Reshaping the loops of a nanobody against a DUF6960 family protein

A phenylalanine in a loop, with a run of acidic residues directly after it, is the most distinctive feature of the site considered here. It belongs to a DUF6960 family protein from Paenibacillaceae. The ring offers a greasy surface, while the acids should favor positive charge. The binder is a nanobody, which meets its target mainly through three loops, CDR1, CDR2 and CDR3. Everything below, structures and outcomes alike, came out of a prediction model, and no experiment has tested it.

Target sequence: MAGTWGIYPWFEEDGEELIDERHRDEFRRLKPYGKIFRCVGERDEFIEVQYNDHSYLVKPQLFKKVPTPKFNFGDTIRLRKKPEVIGTISEINWHNQTEKEMYFIEVDGKKKSSRYFSEDLISMEGE
Starting nanobody: EVQLVESGGGLVQAGGSLRLSCVASGINYDLDSMAWYRQPPGNERDWVATINFDYKRYADSVKGRFTVSRDNAKNTLYLQMNSLEPEDTATYYCWDRLRFIWGQGTLVTVSS

Structure prediction before any mutation:
């Protein structure tokens, strides 16, 4: 489980007991059903999943693995069609219809409304 | 394109049983995270049951009477409805929770 990426399509009807009480309200407000989480570990009957800089303990029954995203949260990227635009990855979501990850970015501290796929973005991490 | 088609609805007397089917059209379609909803005449759509991998959950009004299941070899989701009551009368919909696709519905009428 640790080191994998997945979706967690949780709705209220699935029962709140699937989400550890400590961050349950935060997880509810997140609206997790379209987001891609990274599983970072296990703790008793829970798994720890991260979205951006937030962590949650959830029961593993609803975790469905997806391919590792090409870009990670906080990665600096350029737009392929407008390379002068530089941003950072702020959201990574699952586009169920095409079965691909999609991204939202921040530019100059502001989240852009457009959705981007991996082919729309170029990594700035040229090492 | 993927479509969900419900069938198995009809008229049944109170105390009877029906088995609803929801068939997914599409290559390599899985039914891992699905739900059943129903819409009584003149009312809003209500949640009935969820199946996500081995996890199943039911609305209080149908617990012990309804069972959700699936057969991945046939790309079919089922709802077994036993001990039907007039208040179970509704159009029943299947819902793919990962793809946000609804079926067109199948009508169940339970007569007293």
């Amino acid at each position: 489980m640790a080191g994998t990426w997945g979706i967690y399509p949780w709705f209220e009807e699935d029962g709140e007991e699937l989400i550890d009480e400590r961050h349950r309200d935060e997880f509810r407000r997140l609206k997790p059903y379209g987001k891609i989480f990274r599983c970072v570990g296990e703790r008793d009957e829970f798994i720890e999943v991260q979205y951006n800089d937030h962590s949650y303990l959830v029961k593993p029954q609803l975790f469905k693995k997806v391919p590792t995203p090409k870009f990670n949260f906080g990665d600096t990227i350029r737009l392929r069609k407008k390379p002068e635009v530089i941003g950072t990855i702020s959201e990574i979501n699952w586009h169920n219809q095409t079965e691909k990850e999609m991204y939202f970015i921040e530019v100059d501290g502001k989240k852009k409304s457009s959705r981007y796929f991996s082919e729309d973005l170029i990594s700035m991490e040229g090492e | 394109e993927v479509q969900l088609v419900e069938s198995g609805g009809g008229l049944v007397q109170a105390g009877g049983s029906l088995r609803l089917s929801c068939v997914a059209s599409g290559i390599n379609y899985d039914l891992d995270s699905m739900a059943w909803y129903r819409q009584p005449p003149g009312n809003e759509r209500d949640w009935v049951a969820t199946i996500n991998f081995d996890y199943k959950r039911y609305a209080d009004s149908v617990k012990g009477r309804f069972t959700v299941s699936r057969d991945n070899a046939k790309n079919t989701l089922y709802l077994q409805m036993n001990s039907l009551e007039p208040e179970d009368t509704a159009t029943y919909y299947c819902w793919d929770r990962l793809r946000f696709i609804w079926g067109q519905g199948t009508l169940v009428t339970v007569s007293s």

Both chains are numbered sequentially from their first residue. The phenylalanine is Phe11, the acids nearby include Glu13, Asp14 and Glu17, and Pro9, Leu18 and Leu62 add nonpolar surface. The starting nanobody had no reliable placement on the target, so none of its side chains could be assigned a contact.

The first candidate carried Arg97→Asn/Arg99→Asn, both in CDR3, replacing two positive charges with neutral, polar side chains. What the arginines touched was unknown. The candidate was a poorer predicted binder, so the incumbent stayed. The new pose was no more dependable, and contacts cannot explain the drop.

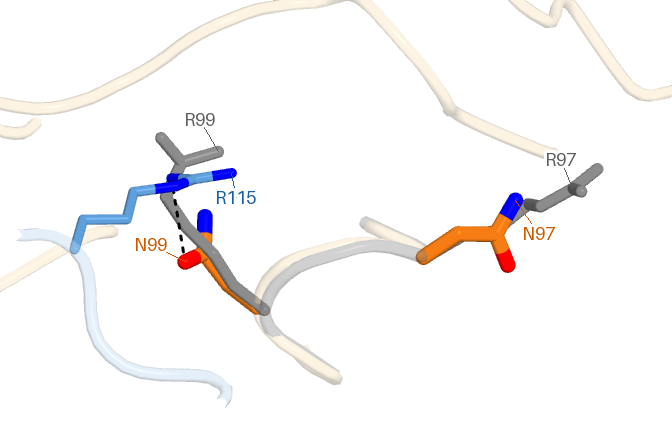
Close-up of Arg97→Asn/Arg99→Asn with target Arg115, the old binder laid onto the new pose; old side chains are gray, new ones orange and target residues blue. The close-ups each come from a single predicted structure, whose polar contacts are dashed; the discussion ignores those that don't recur across predictions.

Next came Tyr55→Phe in CDR2 with Phe100→Met in CDR3. The first removed a hydroxyl but kept the ring; the second exchanged a ring for a flexible chain. Neither original residue had an assignable contact. Computed binding went down, and the incumbent was kept. With no trustworthy pose, the cause stayed open.

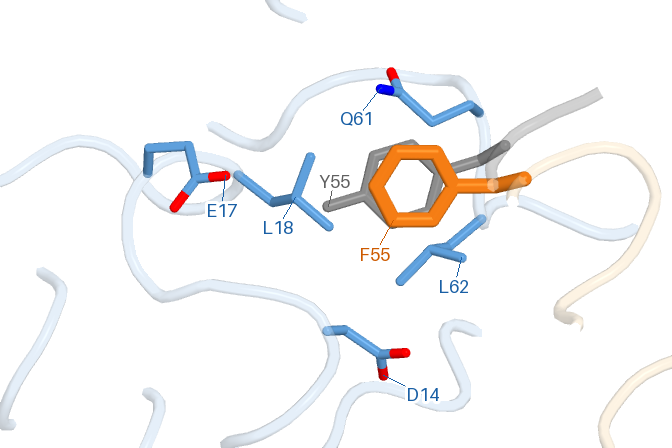
Close-up of Tyr55→Phe with target residues Asp14, Glu17, Leu18, Gln61 and Leu62.

The third candidate paired Arg57→Glu in CDR2, a reversal of charge, with Leu98→Thr in CDR3, which gave a smaller and more polar side chain. The old contacts were again undefined. Predicted affinity fell, leaving the incumbent in place. Negative charge at 57 could plausibly be repelled by the target's acids, but the pose was too uncertain to show it.

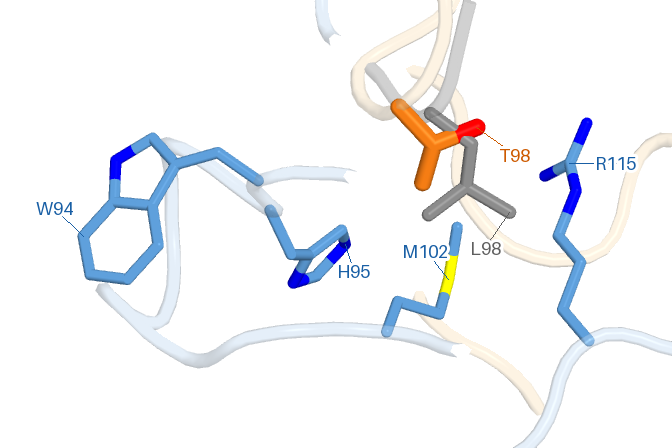
Close-up of Leu98→Thr with target residues Trp94, His95, Met102 and Arg115, the old binder laid onto the new pose.

Thr50→Asn in CDR2 and Arg99→Lys in CDR3 followed. Both were mild: one polar residue for another, and one positive charge for another. No contacts were known for either original. Predicted affinity was about level with the incumbent, which was retained. Such conservative chemistry may explain the small effect.

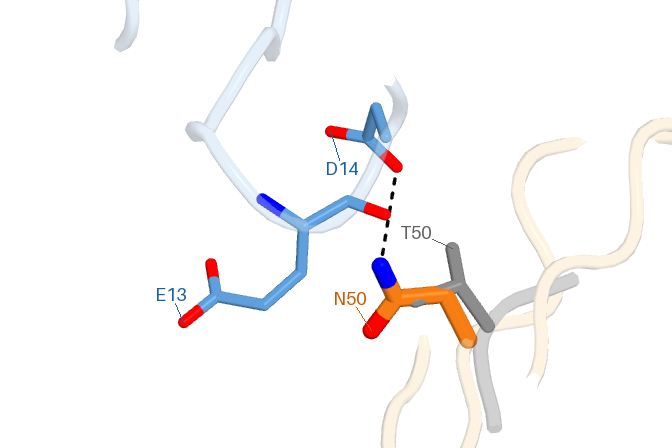
Close-up of Thr50→Asn with target residues Glu13 and Asp14.

Another candidate put tyrosines in two loops, Ser33→Tyr in CDR1 and Arg57→Tyr in CDR2. This added bulk at 33 and removed a charge at 57, where the old contacts were unresolved. The pair was predicted to impair binding and was dropped. Losing the positive charge near an acidic surface is a possible reason, though the contacts could not confirm it.

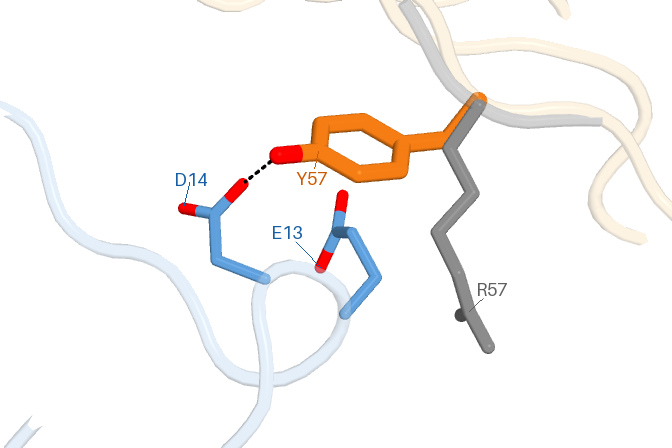
Close-up of Arg57→Tyr with target residues Glu13 and Asp14, the old binder laid onto the new pose.

Two CDR1 neighbors then changed together: Asp32→Leu removed a negative charge and Ser33→Arg added a positive one. What Asp32 and Ser33 touched could not be said. This was a poorer predicted binder than the incumbent, which stood. The model gave no secure pose from which to separate the two effects.

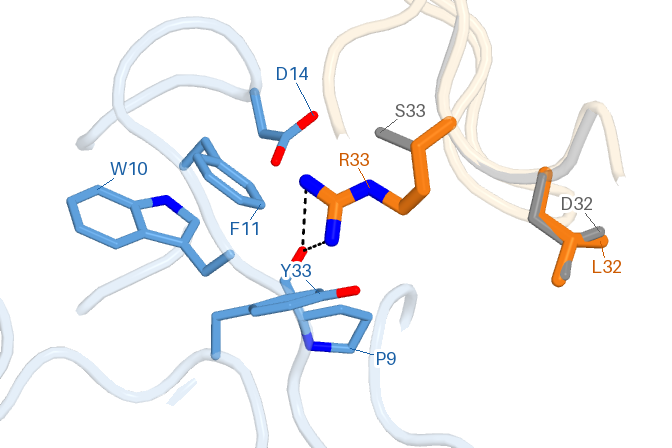
Close-up of Asp32→Leu/Ser33→Arg with target residues Pro9, Trp10, Phe11, Asp14 and Tyr33, the old binder laid onto the new pose.

A broader candidate joined Phe53→Val in CDR2 to Arg97→Pro/Arg99→Gln/Phe100→Met in CDR3. It removed two rings and two positive charges, and proline also restricts the backbone. The original contacts were undefined. Computed binding declined, and none of the four was carried forward. No single change can be blamed.

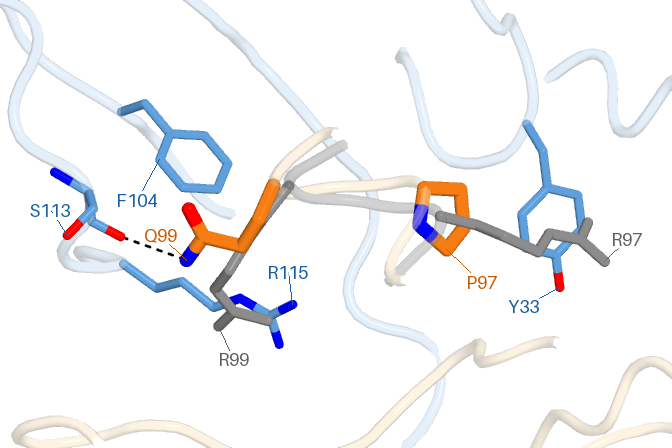
Close-up of Arg97→Pro/Arg99→Gln with target residues Tyr33, Phe104, Ser113 and Arg115, the old binder laid onto the new pose.

In CDR2, Asn52→Ser shortened a polar side chain while Arg57→Met kept length but lost charge. Neither starting residue had a known partner. The result was a fall in predicted affinity, and the incumbent remained. Missing charge at 57 is again a reasonable suspect, but only that.

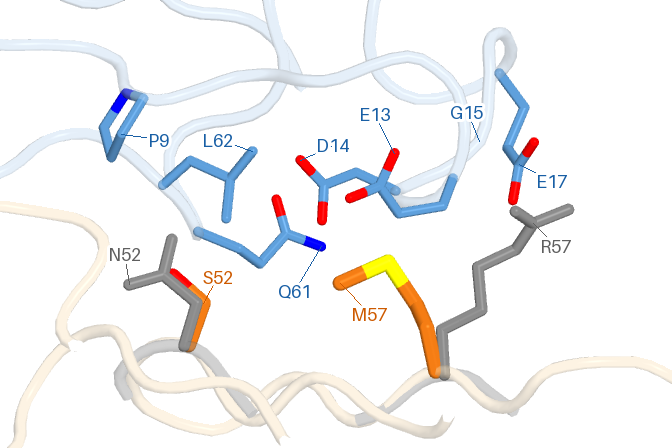
Close-up of Asn52→Ser/Arg57→Met with target residues Pro9, Glu13, Asp14, Gly15, Glu17, Gln61 and Leu62.

Asp30→Tyr in CDR1 was combined with Tyr55→Glu in CDR2, so a negative charge left one loop and another entered the next. The old contacts were unknown. The candidate was predicted to bind less well, and the incumbent held. A glutamate at 55 might be unwelcome near acids, though no firm pose supported the idea.

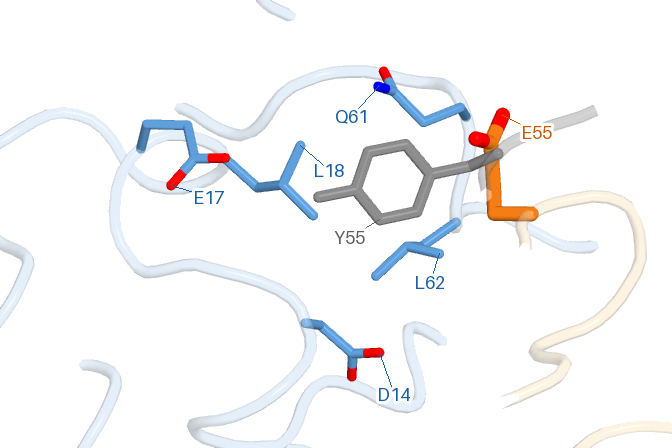
Close-up of Tyr55→Glu with target residues Asp14, Glu17, Leu18, Gln61 and Leu62.

Ser33→Met in CDR1 and Arg99→Tyr in CDR3 both introduced larger nonpolar surface, the second at the cost of a positive charge. Neither original could be matched to a target residue. Predicted binding worsened, so the incumbent was unchanged. The contacts offered no explanation.

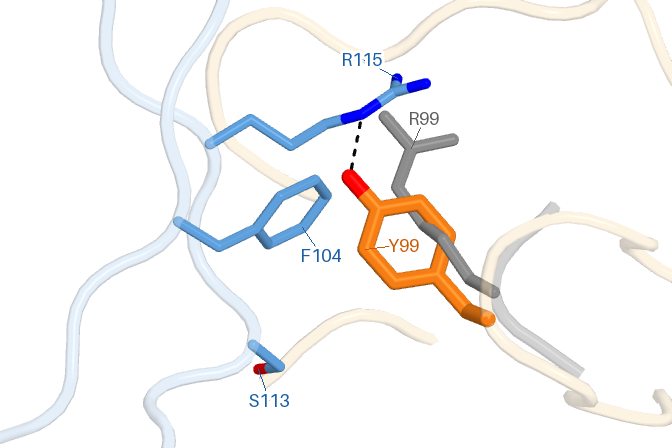
Close-up of Arg99→Tyr with target residues Phe104, Ser113 and Arg115, the old binder laid onto the new pose.

Asp30→Arg in CDR1 was then tried with Arg97→Asn in CDR3, reversing one charge and removing another. Up to this point neither residue had assignable contacts. Computed binding went up, and both substitutions entered the incumbent. A usable pose now appeared, with Asn97 against target Phe11 and Arg30 without a lasting contact. Relief from an ill-placed charge at 97 is possible, but the pair was never separated, and Arg97→Asn had earlier failed beside Arg99→Asn.

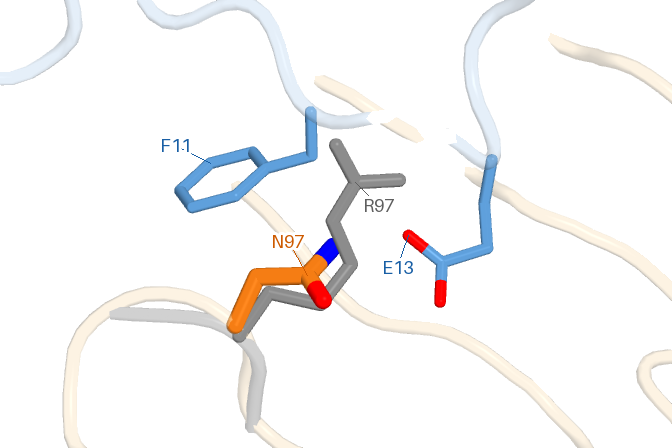
Close-up of Arg97→Asn with target residues Phe11 and Glu13, the old binder laid onto the new pose.

The next candidate changed two aromatic positions, Phe53→Leu in CDR2 and Phe100→Tyr in CDR3. Phe53 had lain against target Pro9 and Lys64, while Phe100 only grazed Tyr33. This made a poorer predicted binder, and the incumbent kept both phenylalanines. The dependable pose was lost, so there were no new contacts to compare. Leucine's smaller, nonaromatic side chain probably covered Pro9 less well.

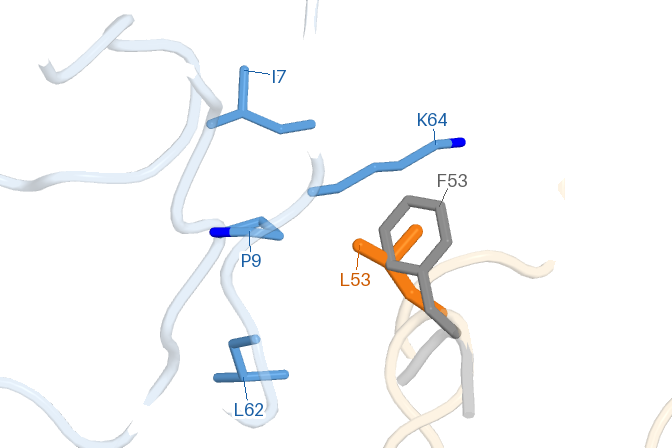
Close-up of Phe53→Leu with target residues Ile7, Pro9, Leu62 and Lys64.

Asp54→Ser in CDR2 and Arg99→Lys in CDR3 came next, the first removing a negative charge and the second preserving a positive one. Neither old residue held a steady contact. Predicted affinity fell sharply, and the incumbent stayed as it was. The pose became unreliable, and the earlier contacts do not account for so large a loss.

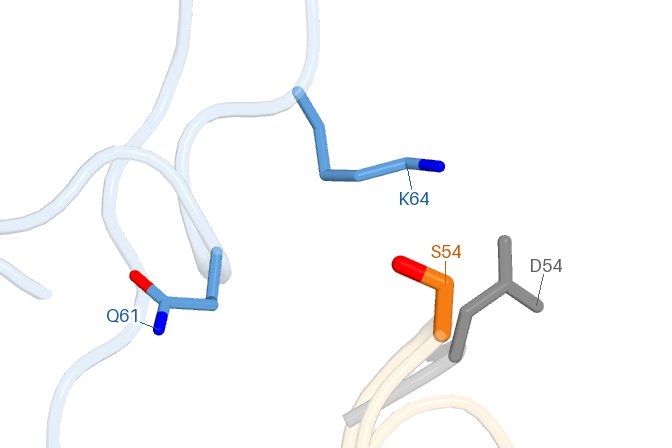
Close-up of Asp54→Ser with target residues Gln61 and Lys64, the variant laid onto the earlier design's pose.

Four substitutions followed together: Ser33→Ile, Asp54→Ser, Arg57→Asp and Phe100→Ser. Arg57 had been the busiest of these residues. Its side chain hydrogen-bonded to the backbone of Glu13, formed a salt bridge with Glu17 and lay against Glu13, Asp14 and Gly15. Ser33 and Phe100 made only slight contact with Phe11 and Tyr33, and Asp54 had no steady partner. The candidate was predicted to be far worse, and all four were discarded. No reliable pose survived. Placing a negative charge among these acids likely contributed, though the others may have too.

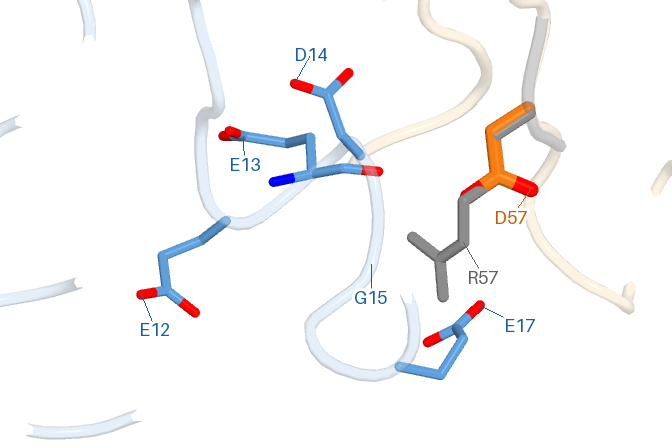
Close-up of Arg57→Asp with target residues Glu12, Glu13, Asp14, Gly15 and Glu17, the variant laid onto the earlier design's pose.

Another set of four was Asn52→Ala/Tyr55→Leu in CDR2 and Asn97→Arg/Arg99→Lys in CDR3. Asn52 had hydrogen-bonded to Asp14 and the backbone of Pro9, and Tyr55 to the backbone of Asp14 while resting on Leu18, Gln61 and Leu62. Asn97 lay on Phe11; Arg99 had no lasting contact. Predicted affinity rose, and all four were carried forward. The pose shifted. Ala52 made only light contact, and Leu55 stayed against Asp14, Leu18 and Leu62. Arg97, the starting residue restored, now formed salt bridges with Glu13 and Asp14 and still covered Phe11. Lys99 lay on Asn96, and its backbone hydrogen-bonded to Gln97. Elsewhere, Arg30 gained a salt bridge with Glu99. The new positive-to-negative pairing at 97 probably helped, but the set was not dissected.

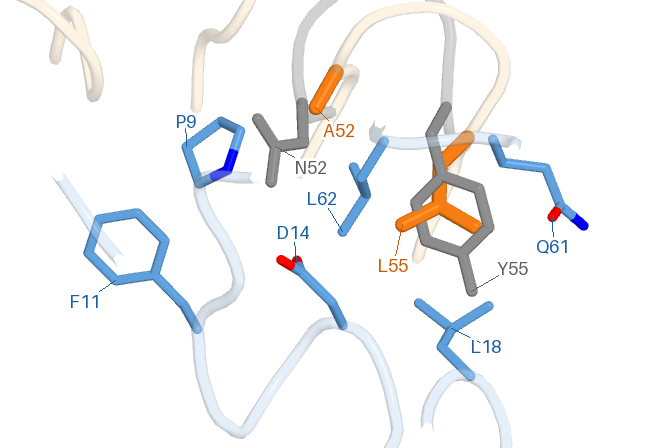
Close-up of Asn52→Ala/Tyr55→Leu with target residues Pro9, Phe11, Asp14, Leu18, Gln61 and Leu62.

In CDR1, Arg30→Asn removed a charge that had been paired with target Glu99, while Ser33→Asn enlarged a polar side chain that had no steady contact. The two were predicted to improve binding, and both joined the incumbent. Asn30 touched nothing consistently and Asn33 met Pro9 only lightly. Meanwhile Lys99 took up the salt bridge with Glu99, and Asp32 gained one with Lys64, although Trp95 lost its contact with Phe11. Lys99's replacement of the lost charge pair may explain why Arg30 was dispensable.

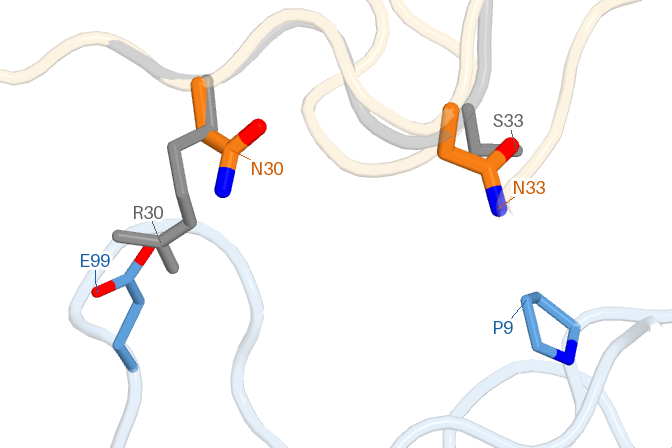
Close-up of Arg30→Asn/Ser33→Asn with target residues Pro9 and Glu99.

Asp54→Gln was then combined with Arg97→Tyr/Leu98→Ser/Lys99→His. Asp54 shared a backbone-to-backbone hydrogen bond with Gln61. Arg97 covered Phe11 and paired with Asp14, Leu98 lay on Pro9 and Asn96, and Lys99 paired with Glu99. Computed binding dropped by a large margin, so the incumbent was retained. No dependable pose remained. Serine's smaller, more polar side chain was probably a weaker partner for Pro9, but four changes at once prevent any firm assignment.

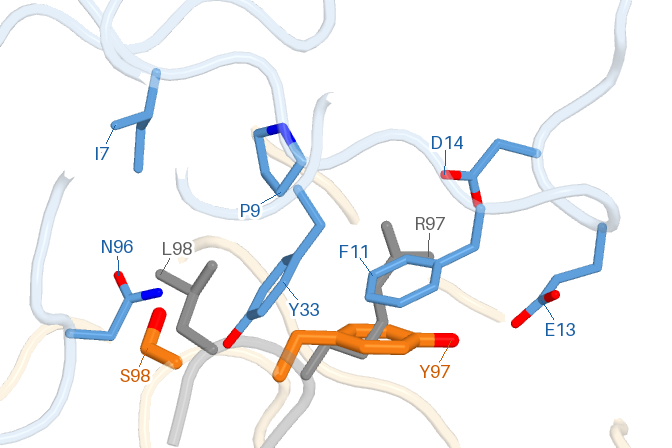
Close-up of Arg97→Tyr/Leu98→Ser with target residues Ile7, Pro9, Phe11, Glu13, Asp14, Tyr33 and Asn96, the variant laid onto the earlier design's pose.

The last candidate held two CDR2 substitutions, Asp54→Ser and Arg57→Lys. Asp54 had its backbone hydrogen bond with Gln61, and Arg57 bonded to the backbone of Asp14 and paired with Glu17. It was a better predicted binder, and both were accepted. Ser54 kept the backbone bond and added one from its side chain to the backbone of Gln61. Lys57 kept every contact of the arginine, while Trp47 lost its contact with Glu13. The added bond at 54 may have helped; Asp54→Ser had failed twice before, in other company and another pose.

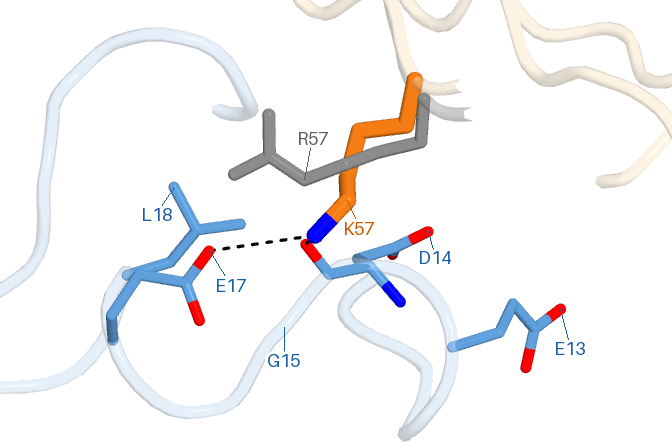
Close-up of Arg57→Lys with target residues Glu13, Asp14, Gly15, Glu17 and Leu18.

That last candidate was the overall best, and was predicted to bind far better than the starting nanobody, with a confident interface. It differs from the start by Asp30→Asn, Ser33→Asn, Asn52→Ala, Asp54→Ser, Tyr55→Leu, Arg57→Lys and Arg99→Lys.

Final nanobody: EVQLVESGGGLVQAGGSLRLSCVASGINYNLDNMAWYRQPPGNERDWVATIAFSLKKYADSVKGRFTVSRDNAKNTLYLQMNSLEPEDTATYYCWDRLKFIWGQGTLVTVSS

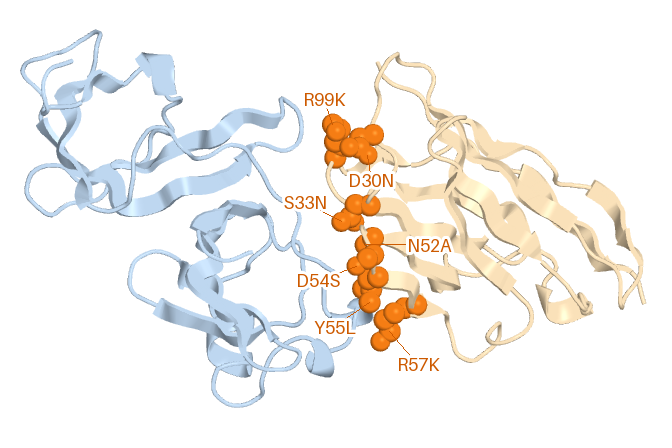
The whole final complex, with the target pale blue, the binder pale orange and the side chains that differ from the start as orange spheres.

What the predictions favor is a binder that brings positive charge to the target's acids and nonpolar side chains to the surface between them. Position 57 should be lysine or arginine, facing Asp14 and Glu17; glutamate, aspartate, tyrosine and methionine all appeared in losing candidates. Position 97 suits arginine in the final pose, over Phe11 and beside Asp14, although asparagine served in an earlier one. Lysine at 99 pairs with Glu99, but its record was mixed until the pose changed.

Phe53, Leu98 and Phe100 are best left alone, since every candidate that altered them lost, always alongside other changes. Leucine at 55 fits against Leu18 and Leu62, serine at 54 suits Gln61 in the final pose, and Asp32 pairs with Lys64. The clearest things to avoid are negative charge at 57 and smaller or more polar replacements for Leu98. Because substitutions were always made in groups, each of these lessons is a lead to test one position at a time.